Designing a minibinder for a JAB domain-containing protein from Chloroflexota

Target sequence: MAATGGHWSKSARGSLDCRPAGGQLQHQRITEFAPHDAALIEGTRRHGKEMGYLIFADGTVSKAVTGGQTSISTAKLRQVTGLQSTEGGVFTHTHPAHKEVPSTLSPADIAFAAYHNLAEIRAVALTASGKVKVYSMKRGPKGWPSPSEIKYDHKHFTRQLNARARAVGMGDAEWYKAHEVYWQEYAKAWGLTYEEHWQ

Starting binder sequence: FKYSFSFSLSAFSPSLSIAENKELIIPLTVPIFLVSRRLYELEESGDGASEEEMAELRRQLRELERMLRRVERRVRRQEEEER

Modelled complex:
Amino acid sequence: MAATGGHWSKSARGSLDCRPAGGQLQHQRITEFAPHDAALIEGTRRHGKEMGYLIFADGTVSKAVTGGQTSISTAKLRQVTGLQSTEGGVFTHTHPAHKEVPSTLSPADIAFAAYHNLAEIRAVALTASGKVKVYSMKRGPKGWPSPSEIKYDHKHFTRQLNARARAVGMGDAEWYKAHEVYWQEYAKAWGLTYEEHWQ
Amino acid sequence: FKYSFSFSLSAFSPSLSIAENKELIIPLTVPIFLVSRRLYELEESGDGASEEEMAELRRQLRELERMLRRVERRVRRQEEEER
Repeated sequence: MAATGGHWSKSARGSLDCRPAGGQLQHQRITEFAPHDAALIEGTRRHGKEMGYLIFADGTVSKAVTGGQTSISTAKLRQVTGLQSTEGGVFTHTHPAHKEVPSTLSPADIAFAAYHNLAEIRAVALTASGKVKVYSMKRGPKGWPSPSEIKYDHKHFTRQLNARARAVGMGDAEWYKAHEVYWQEYAKAWGLTYEEHWQ
Repeated sequence: FKYSFSFSLSAFSPSLSIAENKELIIPLTVPIFLVSRRLYELEESGDGASEEEMAELRRQLRELERMLRRVERRVRRQEEEER
């Protein structure tokens, strides 16, 4: 298990900054996503529902799947994947606009990625003003934590955060930002890769 | 599961606004949770090889909690003064 070096290396302000995108491989994958993401965004704007698609491990792309306002079920996913394995695939889905602040990946999203042993899960979050923020969590060399660990950890973090929010009157913007910071640090702790960027 | 963390005490300047103080809750709450989680895991394992790590995590947790309580008190005082 992990050992500490005896001190903490991040400043309070510095640990909250988004990382820039980079690398040759990441650029290629961004180009691969763009037309499919654009189609999902238009569909979600029109209907207010989550939409998604899977890139299989062999690089083939599923048809788009439409879910409900807050989720896409495994049954819905199977309608576009059939019997083909989702292992090592990349699942991308949208979060419909509800507030000006975009909503990052949920614990259910990460647990879904772990359950299907995805290589990556992405959320394309819309805001009320029409902006788009993309969130990504990539599997690490040691795999994912179990689905139950992911949900349990997030539940207890959120309980702790909510208690503090009540004590000091934290607003929605701070509350949503805290979950972005949580995933960033949680990913580091588990050897995962968390990334986010405004489109 | 590994965890490393450092703080600058100057980030807690008494001149910070209510909004700036509220933003400090985030970088304190997340590491408090993660340190607590790691400590719980080590305590449940019962492995004596982790005693030095547990001692350091307990020290870090105490310091983080002290800083968080200071920020929370400052926010409450500032809100009372503005009413």

All structures and binding outcomes here are computed predictions, not laboratory measurements.

1. Problem: Binder I32, in helix 1, grazes target Q160 and R164, while binder E72, in helix 2, forms a salt bridge with that arginine. What do I32M and E72D do? Solution: Predicted binding is essentially unchanged, so the parent sequence stays. The methionine skims target R164, and the shorter aspartate loses the bridge. The binder shifts and its K22 meets target V168, perhaps compensating.

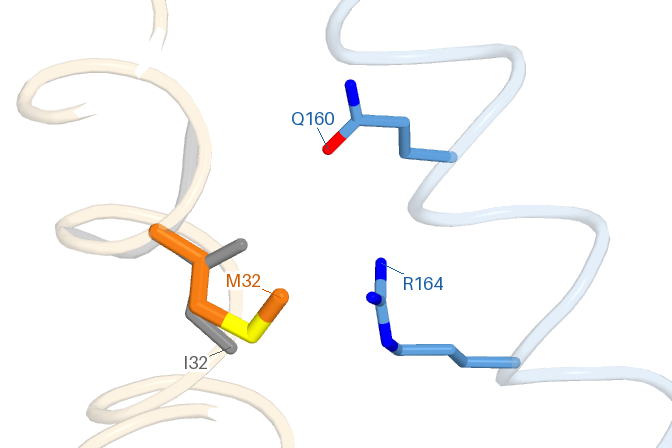
I32M near target Q160 and R164, with the old side chain gray, the new one orange and target residues blue. Dashes in these pictures mark polar contacts in a single prediction; the discussion ignores those that don't recur across predictions.

2. Problem: In binder helix 1, L34 rests against target E185 and R38 has no stable partner. How do L34Y and R38E fare? Solution: Predicted binding is greatly reduced, and both are dropped. No reliable binding mode emerges. Tyrosine may be too bulky, or the added negative charge may suit this acidic patch poorly.

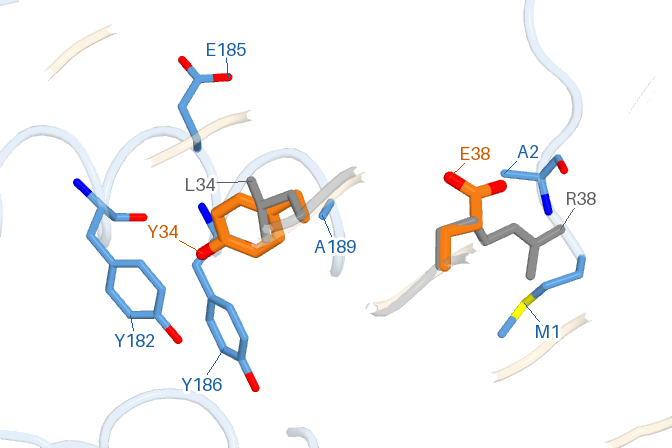
L34Y and R38E overlaid on the parent's pose, near target Y182, E185, Y186 and A189.

3. Problem: Binder loop residue K2 makes a backbone-to-backbone hydrogen bond with target A189, and E79, in binder helix 2, has no lasting contact. What follows from K2S and E79Q? Solution: Predicted binding is improved, making this candidate the parent sequence. Serine keeps the bond, which needs no particular side chain. Glutamine, a donor unlike glutamate, hydrogen-bonds to the backbone of target V168, and binder F33 reaches target Q160 as the pose shifts. The new bond plausibly helps, though neither mutation is tested alone.

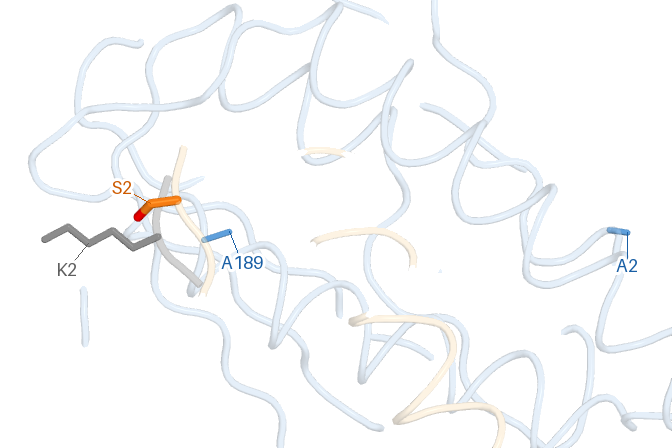
K2S beside target A2 and A189.

4. Problem: Binder V30, in helix 1, nestles among target F157, V181, Y182 and E185, while binder I32 brushes target R164. What about V30I with I32L? Solution: The pair leaves predicted binding reduced and is discarded. Isoleucine keeps valine's partners and leucine stays peripheral, but binder I26 loses target K177. The contacts explain little, though the larger residue 30 may crowd a snug site.

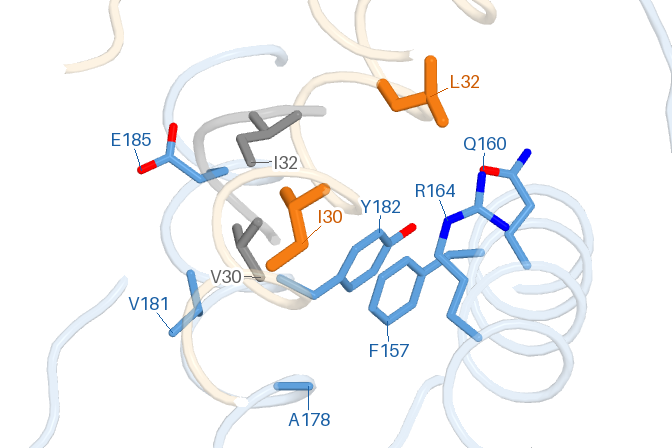
V30I and I32L with target F157, Q160, R164, V181, Y182 and E185.

5. Problem: Binder loop residues G48 and S50, and E56 in helix 2, have no steady hold on the target. Do G48P, S50H and E56R matter? Solution: With predicted binding about the same, the parent sequence stands. The replacements also stay off the interface, which probably explains it, although binder T29 loses target R164.

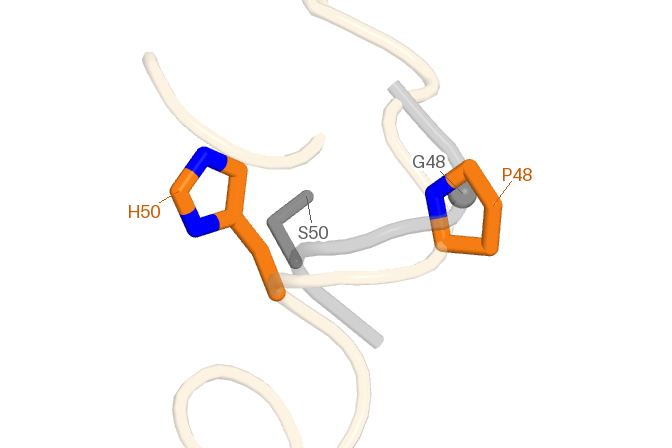
G48P and S50H, with no target residue close enough to draw.

6. Problem: At the binder's N-terminus, F1 lies against target A189 and W190. Binder S6 (loop) and R76 (helix 2) lack stable partners. What do F1M, S6K and R76V bring? Solution: Predicted binding is effectively unchanged, and none is adopted. Methionine covers the same target residues, suggesting that a ring is unnecessary. The lysine only grazes target W8, and the valine finds no partner.

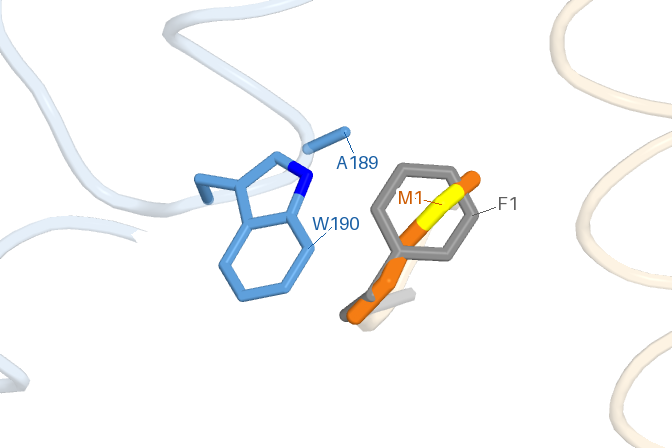
F1M against target A189 and W190.

7. Problem: Binder P27, in helix 1, makes no lasting target contact. What happens when P27E accompanies the same F1M and S6K? Solution: This time predicted binding is improved, and all three enter the parent sequence. Methionine keeps its partners, while the lysine and glutamate have none. Binder K22 gains target E174 and binder E72 adds packing against target R164, though binder I25 leaves target M170. Comparison with candidate 6 points to P27E, unless R76V masked a gain there. Proline lacks a backbone NH, so replacing it may steady the helix.

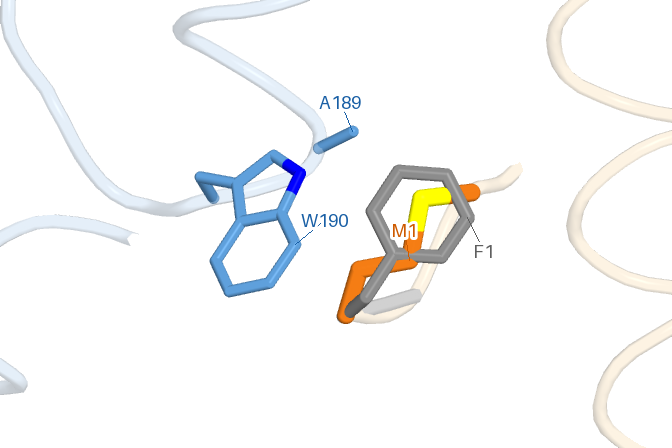
F1M beside target A189 and W190.

8. Problem: Binder loop residue F5 skims target E185. In binder helix 1, I26 presses on target E174, A178 and V181, and R37 forms salt bridges with target E149 and D153. How do F5L, I26M and R37D perform? Solution: Predicted binding is sharply reduced, ruling this candidate out. It has no dependable pose. Aspartate facing acidic residues is a likely culprit, but the other mutations may contribute.

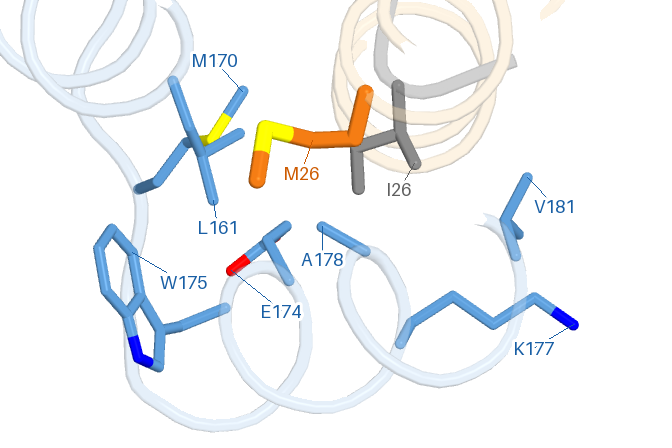
I26M overlaid on the parent's pose, near target E174, A178 and V181.

9. Problem: Binder K22, in helix 1, hydrogen-bonds to the backbone of target V168 and G169 and touches target E174. Binder R37 pairs with target E149 and D153, and binder L68, in helix 2, leans on target R164. What comes of K22A, R37E and L68M? Solution: The parent sequence stays, as predicted binding is heavily reduced. The binder cannot be placed with confidence. Alanine cannot supply lysine's hydrogen bonds, and an acid at 37 again invites repulsion, so either could be responsible.

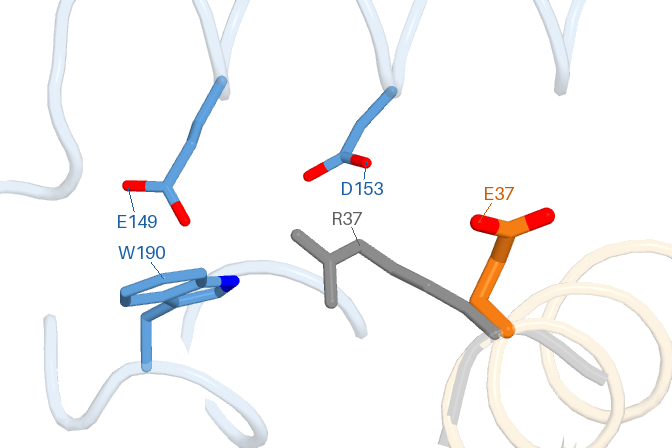
R37E overlaid on the parent's pose, near target E149, D153 and W190.

10. Problem: Binder I25, in helix 1, covers target R164 and V168, and binder L68 also meets that arginine. What is the effect of I25G and L68I? Solution: Predicted binding is reduced, and neither is kept. Isoleucine maintains the contact with target R164, but glycine hardly reaches it. The binder shifts, its T29 gaining target F157 and Q160 while its I26 loses target V181. Glycine probably costs both packing and helix stability.

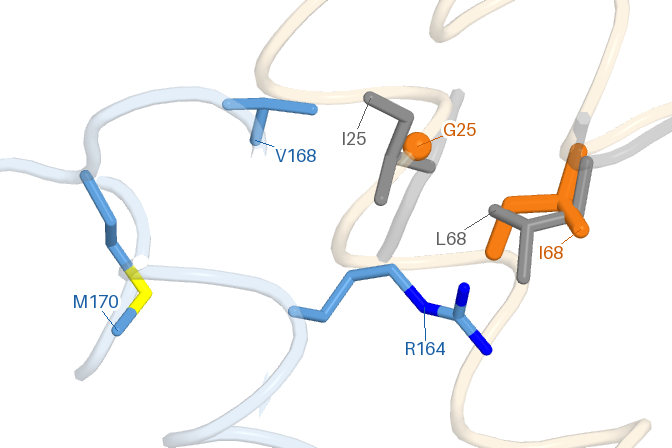
I25G and L68I near target R164, V168 and M170.

11. Problem: Binder K22 bonds to the target's V168–G169 backbone, binder I26 sits against target A178 and V181, and binder E72 pairs with target R164. Where do K22R, I26Y and E72K lead? Solution: They lead to greatly reduced predicted binding and are set aside. No convincing pose appears. Tyrosine may overfill its site, and lysine at 72 would put like charges together.

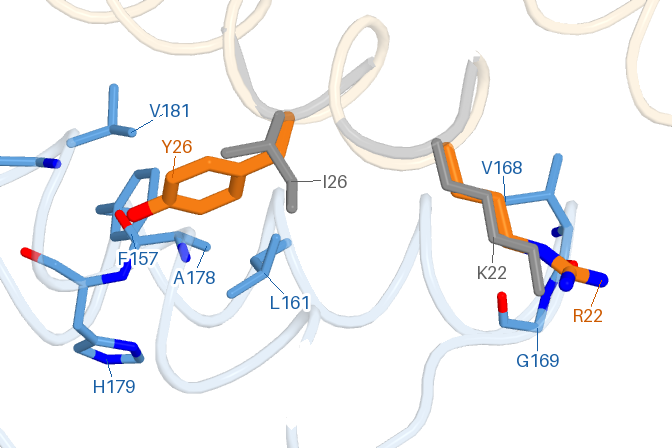
I26Y and K22R overlaid on the parent's pose, near target V168, G169, A178 and V181.

12. Problem: Binder F33, in helix 1, lies across target D153, H156, F157, Q160 and Y182. Binder M1 touches target A189 and W190, and binder E72 pairs with target R164. What do M1A, F33Q and E72Q do? Solution: Predicted binding is severely reduced, so the parent sequence remains. The complex has no trustworthy arrangement. Removing the ring from an aromatic patch may matter most, but nonpolar bulk and a salt bridge go too.

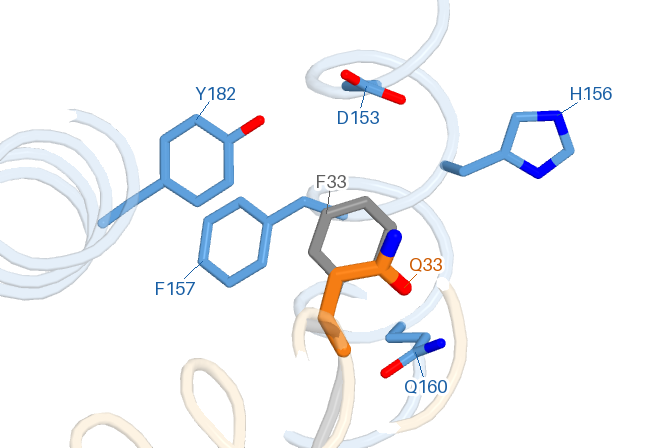
F33Q overlaid on the parent's pose, among target D153, H156, F157, Q160 and Y182.

13. Problem: Binder loop residue Y3 hydrogen-bonds to target E185 and touches target A189, while binder I26 contacts target E174, A178 and V181. How does Y3V with I26E turn out? Solution: This pair is rejected, with predicted binding much reduced. The binder's position is uncertain. Valine lacks tyrosine's hydroxyl, and glutamate would bring charge into a largely nonpolar site beside target E174.

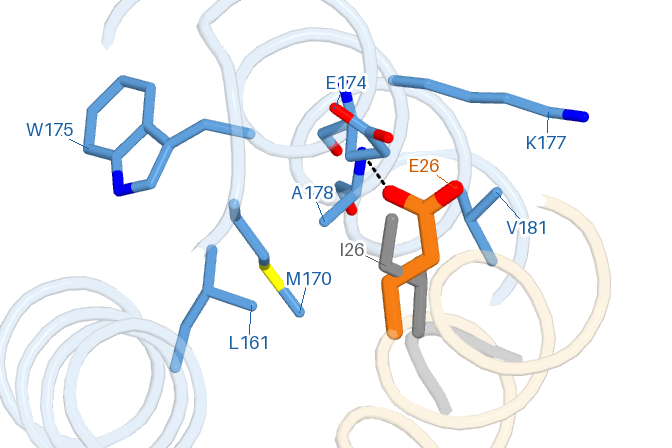
I26E near target M170, E174, A178 and V181.

14. Problem: Binder I25 rests on target R164 and V168, and binder F33 on the patch around target F157. What results from I25M and F33L? Solution: Predicted binding is strongly reduced, and both are abandoned. Methionine retains its partners, but leucine misses target Q160 and Y182. The pose moves, and binder V30 loses target F157 and V181. As in candidate 12, the broad ring appears hard to replace.

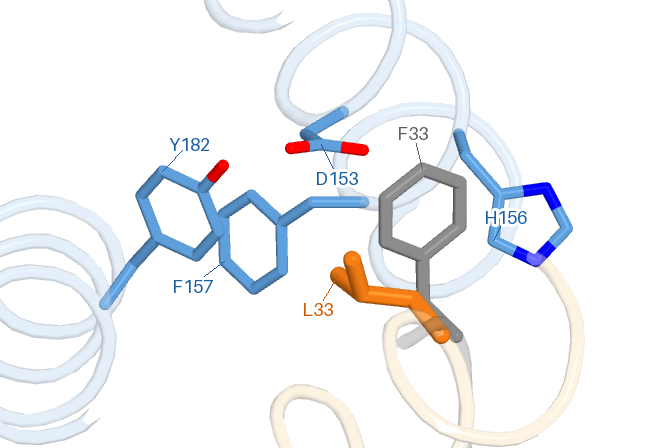
F33L near target D153, H156, F157 and Y182, with the old binder overlaid on the new pose.

15. Problem: Binder T29, in helix 1, and L68 both touch target R164, while binder V30 fills the site by target F157 and V181. What happens with T29F, V30F and L68Y? Solution: Predicted binding is reduced, leaving the parent sequence in place. Binder F29 adds target F157, L161 and M170, and binder Y68 keeps target R164. However, binder F30 trades target F157 and V181 for Y186 and A189, and binder F33 loses target H156 and Q160. The added bulk seems to disturb the existing fit.

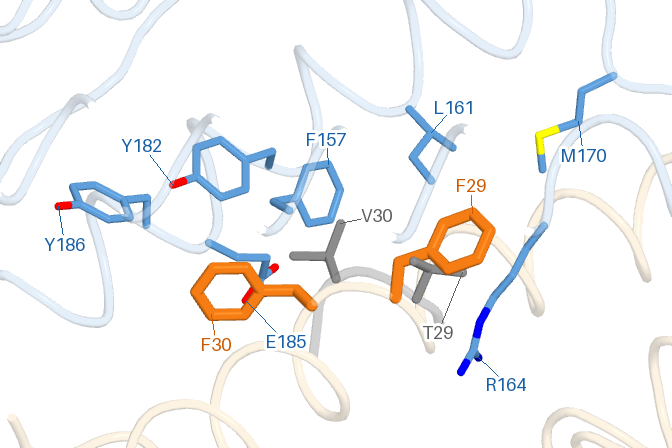
V30F and T29F with target F157, L161, R164, M170, Y182, E185 and Y186.

16. Problem: Binder V30 contacts target F157, V181, Y182 and E185, and binder E72 contacts target R164 and V168. What do V30T and E72D change? Solution: Predicted binding is reduced by a wide margin, and neither carries forward. Threonine keeps only target Y182 and E185, and aspartate has no steady partner. Because candidate 1 tolerated E72D, albeit in an earlier parent sequence, suspicion falls on the hydroxyl introduced into a hydrophobic site.

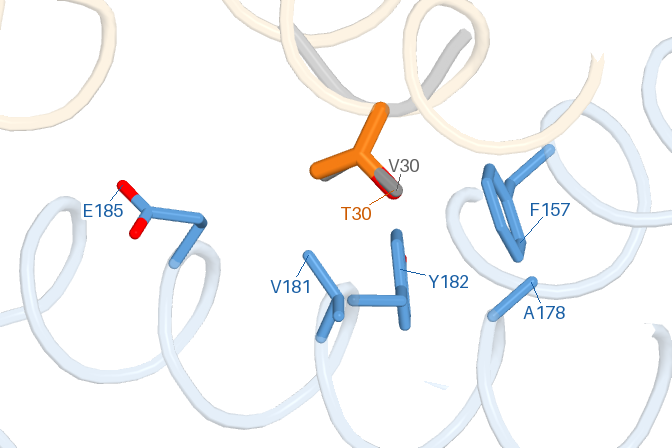
V30T near target F157, A178, V181, Y182 and E185.

17. Problem: In binder helix 1, E23 forms a salt bridge with target K177, and R38 has no stable partner. How do E23D and R38Y fare? Solution: Predicted binding is improved, and both join the parent sequence. The pose shifts, aspartate only brushes target K177, and tyrosine makes no lasting contact. The bridge appears dispensable, but the contacts do not explain the gain.

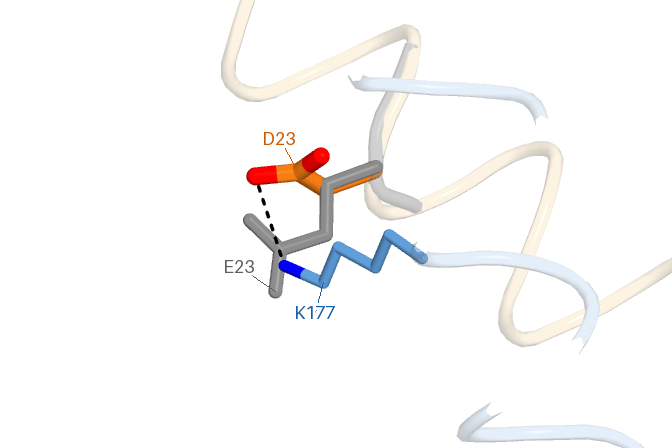
E23D beside target K177.

Candidate 17 is the best overall, with predicted binding greatly improved over the start. It carries F1M, K2S, S6K, E23D, P27E, R38Y and E79Q.

Final binder sequence: MSYSFKFSLSAFSPSLSIAENKDLIIELTVPIFLVSRYLYELEESGDGASEEEMAELRRQLRELERMLRRVERRVRRQQEEER

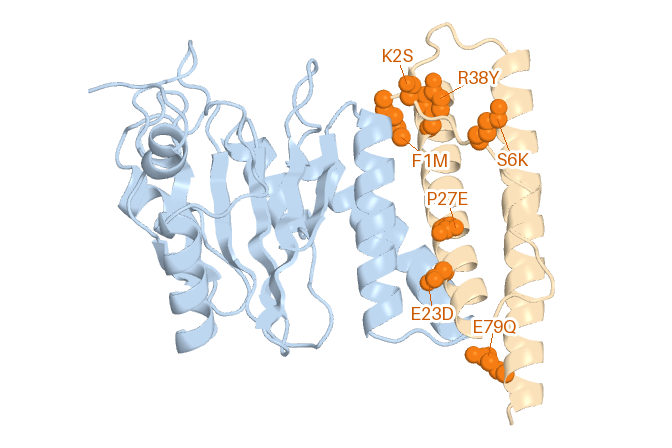
The final complex, with the target pale blue, the binder pale orange and side chains that differ from the start as orange spheres.

Mutations always came in groups, so the preferences at single positions are inferences. For this target, the predictions favor a nonpolar face on binder helix 1: I25 against target R164 and V168, I26 against target A178 and V181, a compact V30 between target F157 and V181, and aromatic F33 across target H156, F157 and Y182.

Around that core, they favor positive binder residues, with K22 at the target's G169 backbone and R37 at target E149 and D153. From binder helix 2, L68 and acidic E72 meet target R164, and Q79 hydrogen-bonds to the backbone of target V168. At the binder's N-terminus, methionine or phenylalanine covers target W190, and Y3 bonds to target E185.

On the binder, the predictions argue against acids at 26 or 37, glycine at 25, larger or polar residues at 30, losing the ring at 33, and probably proline at 27.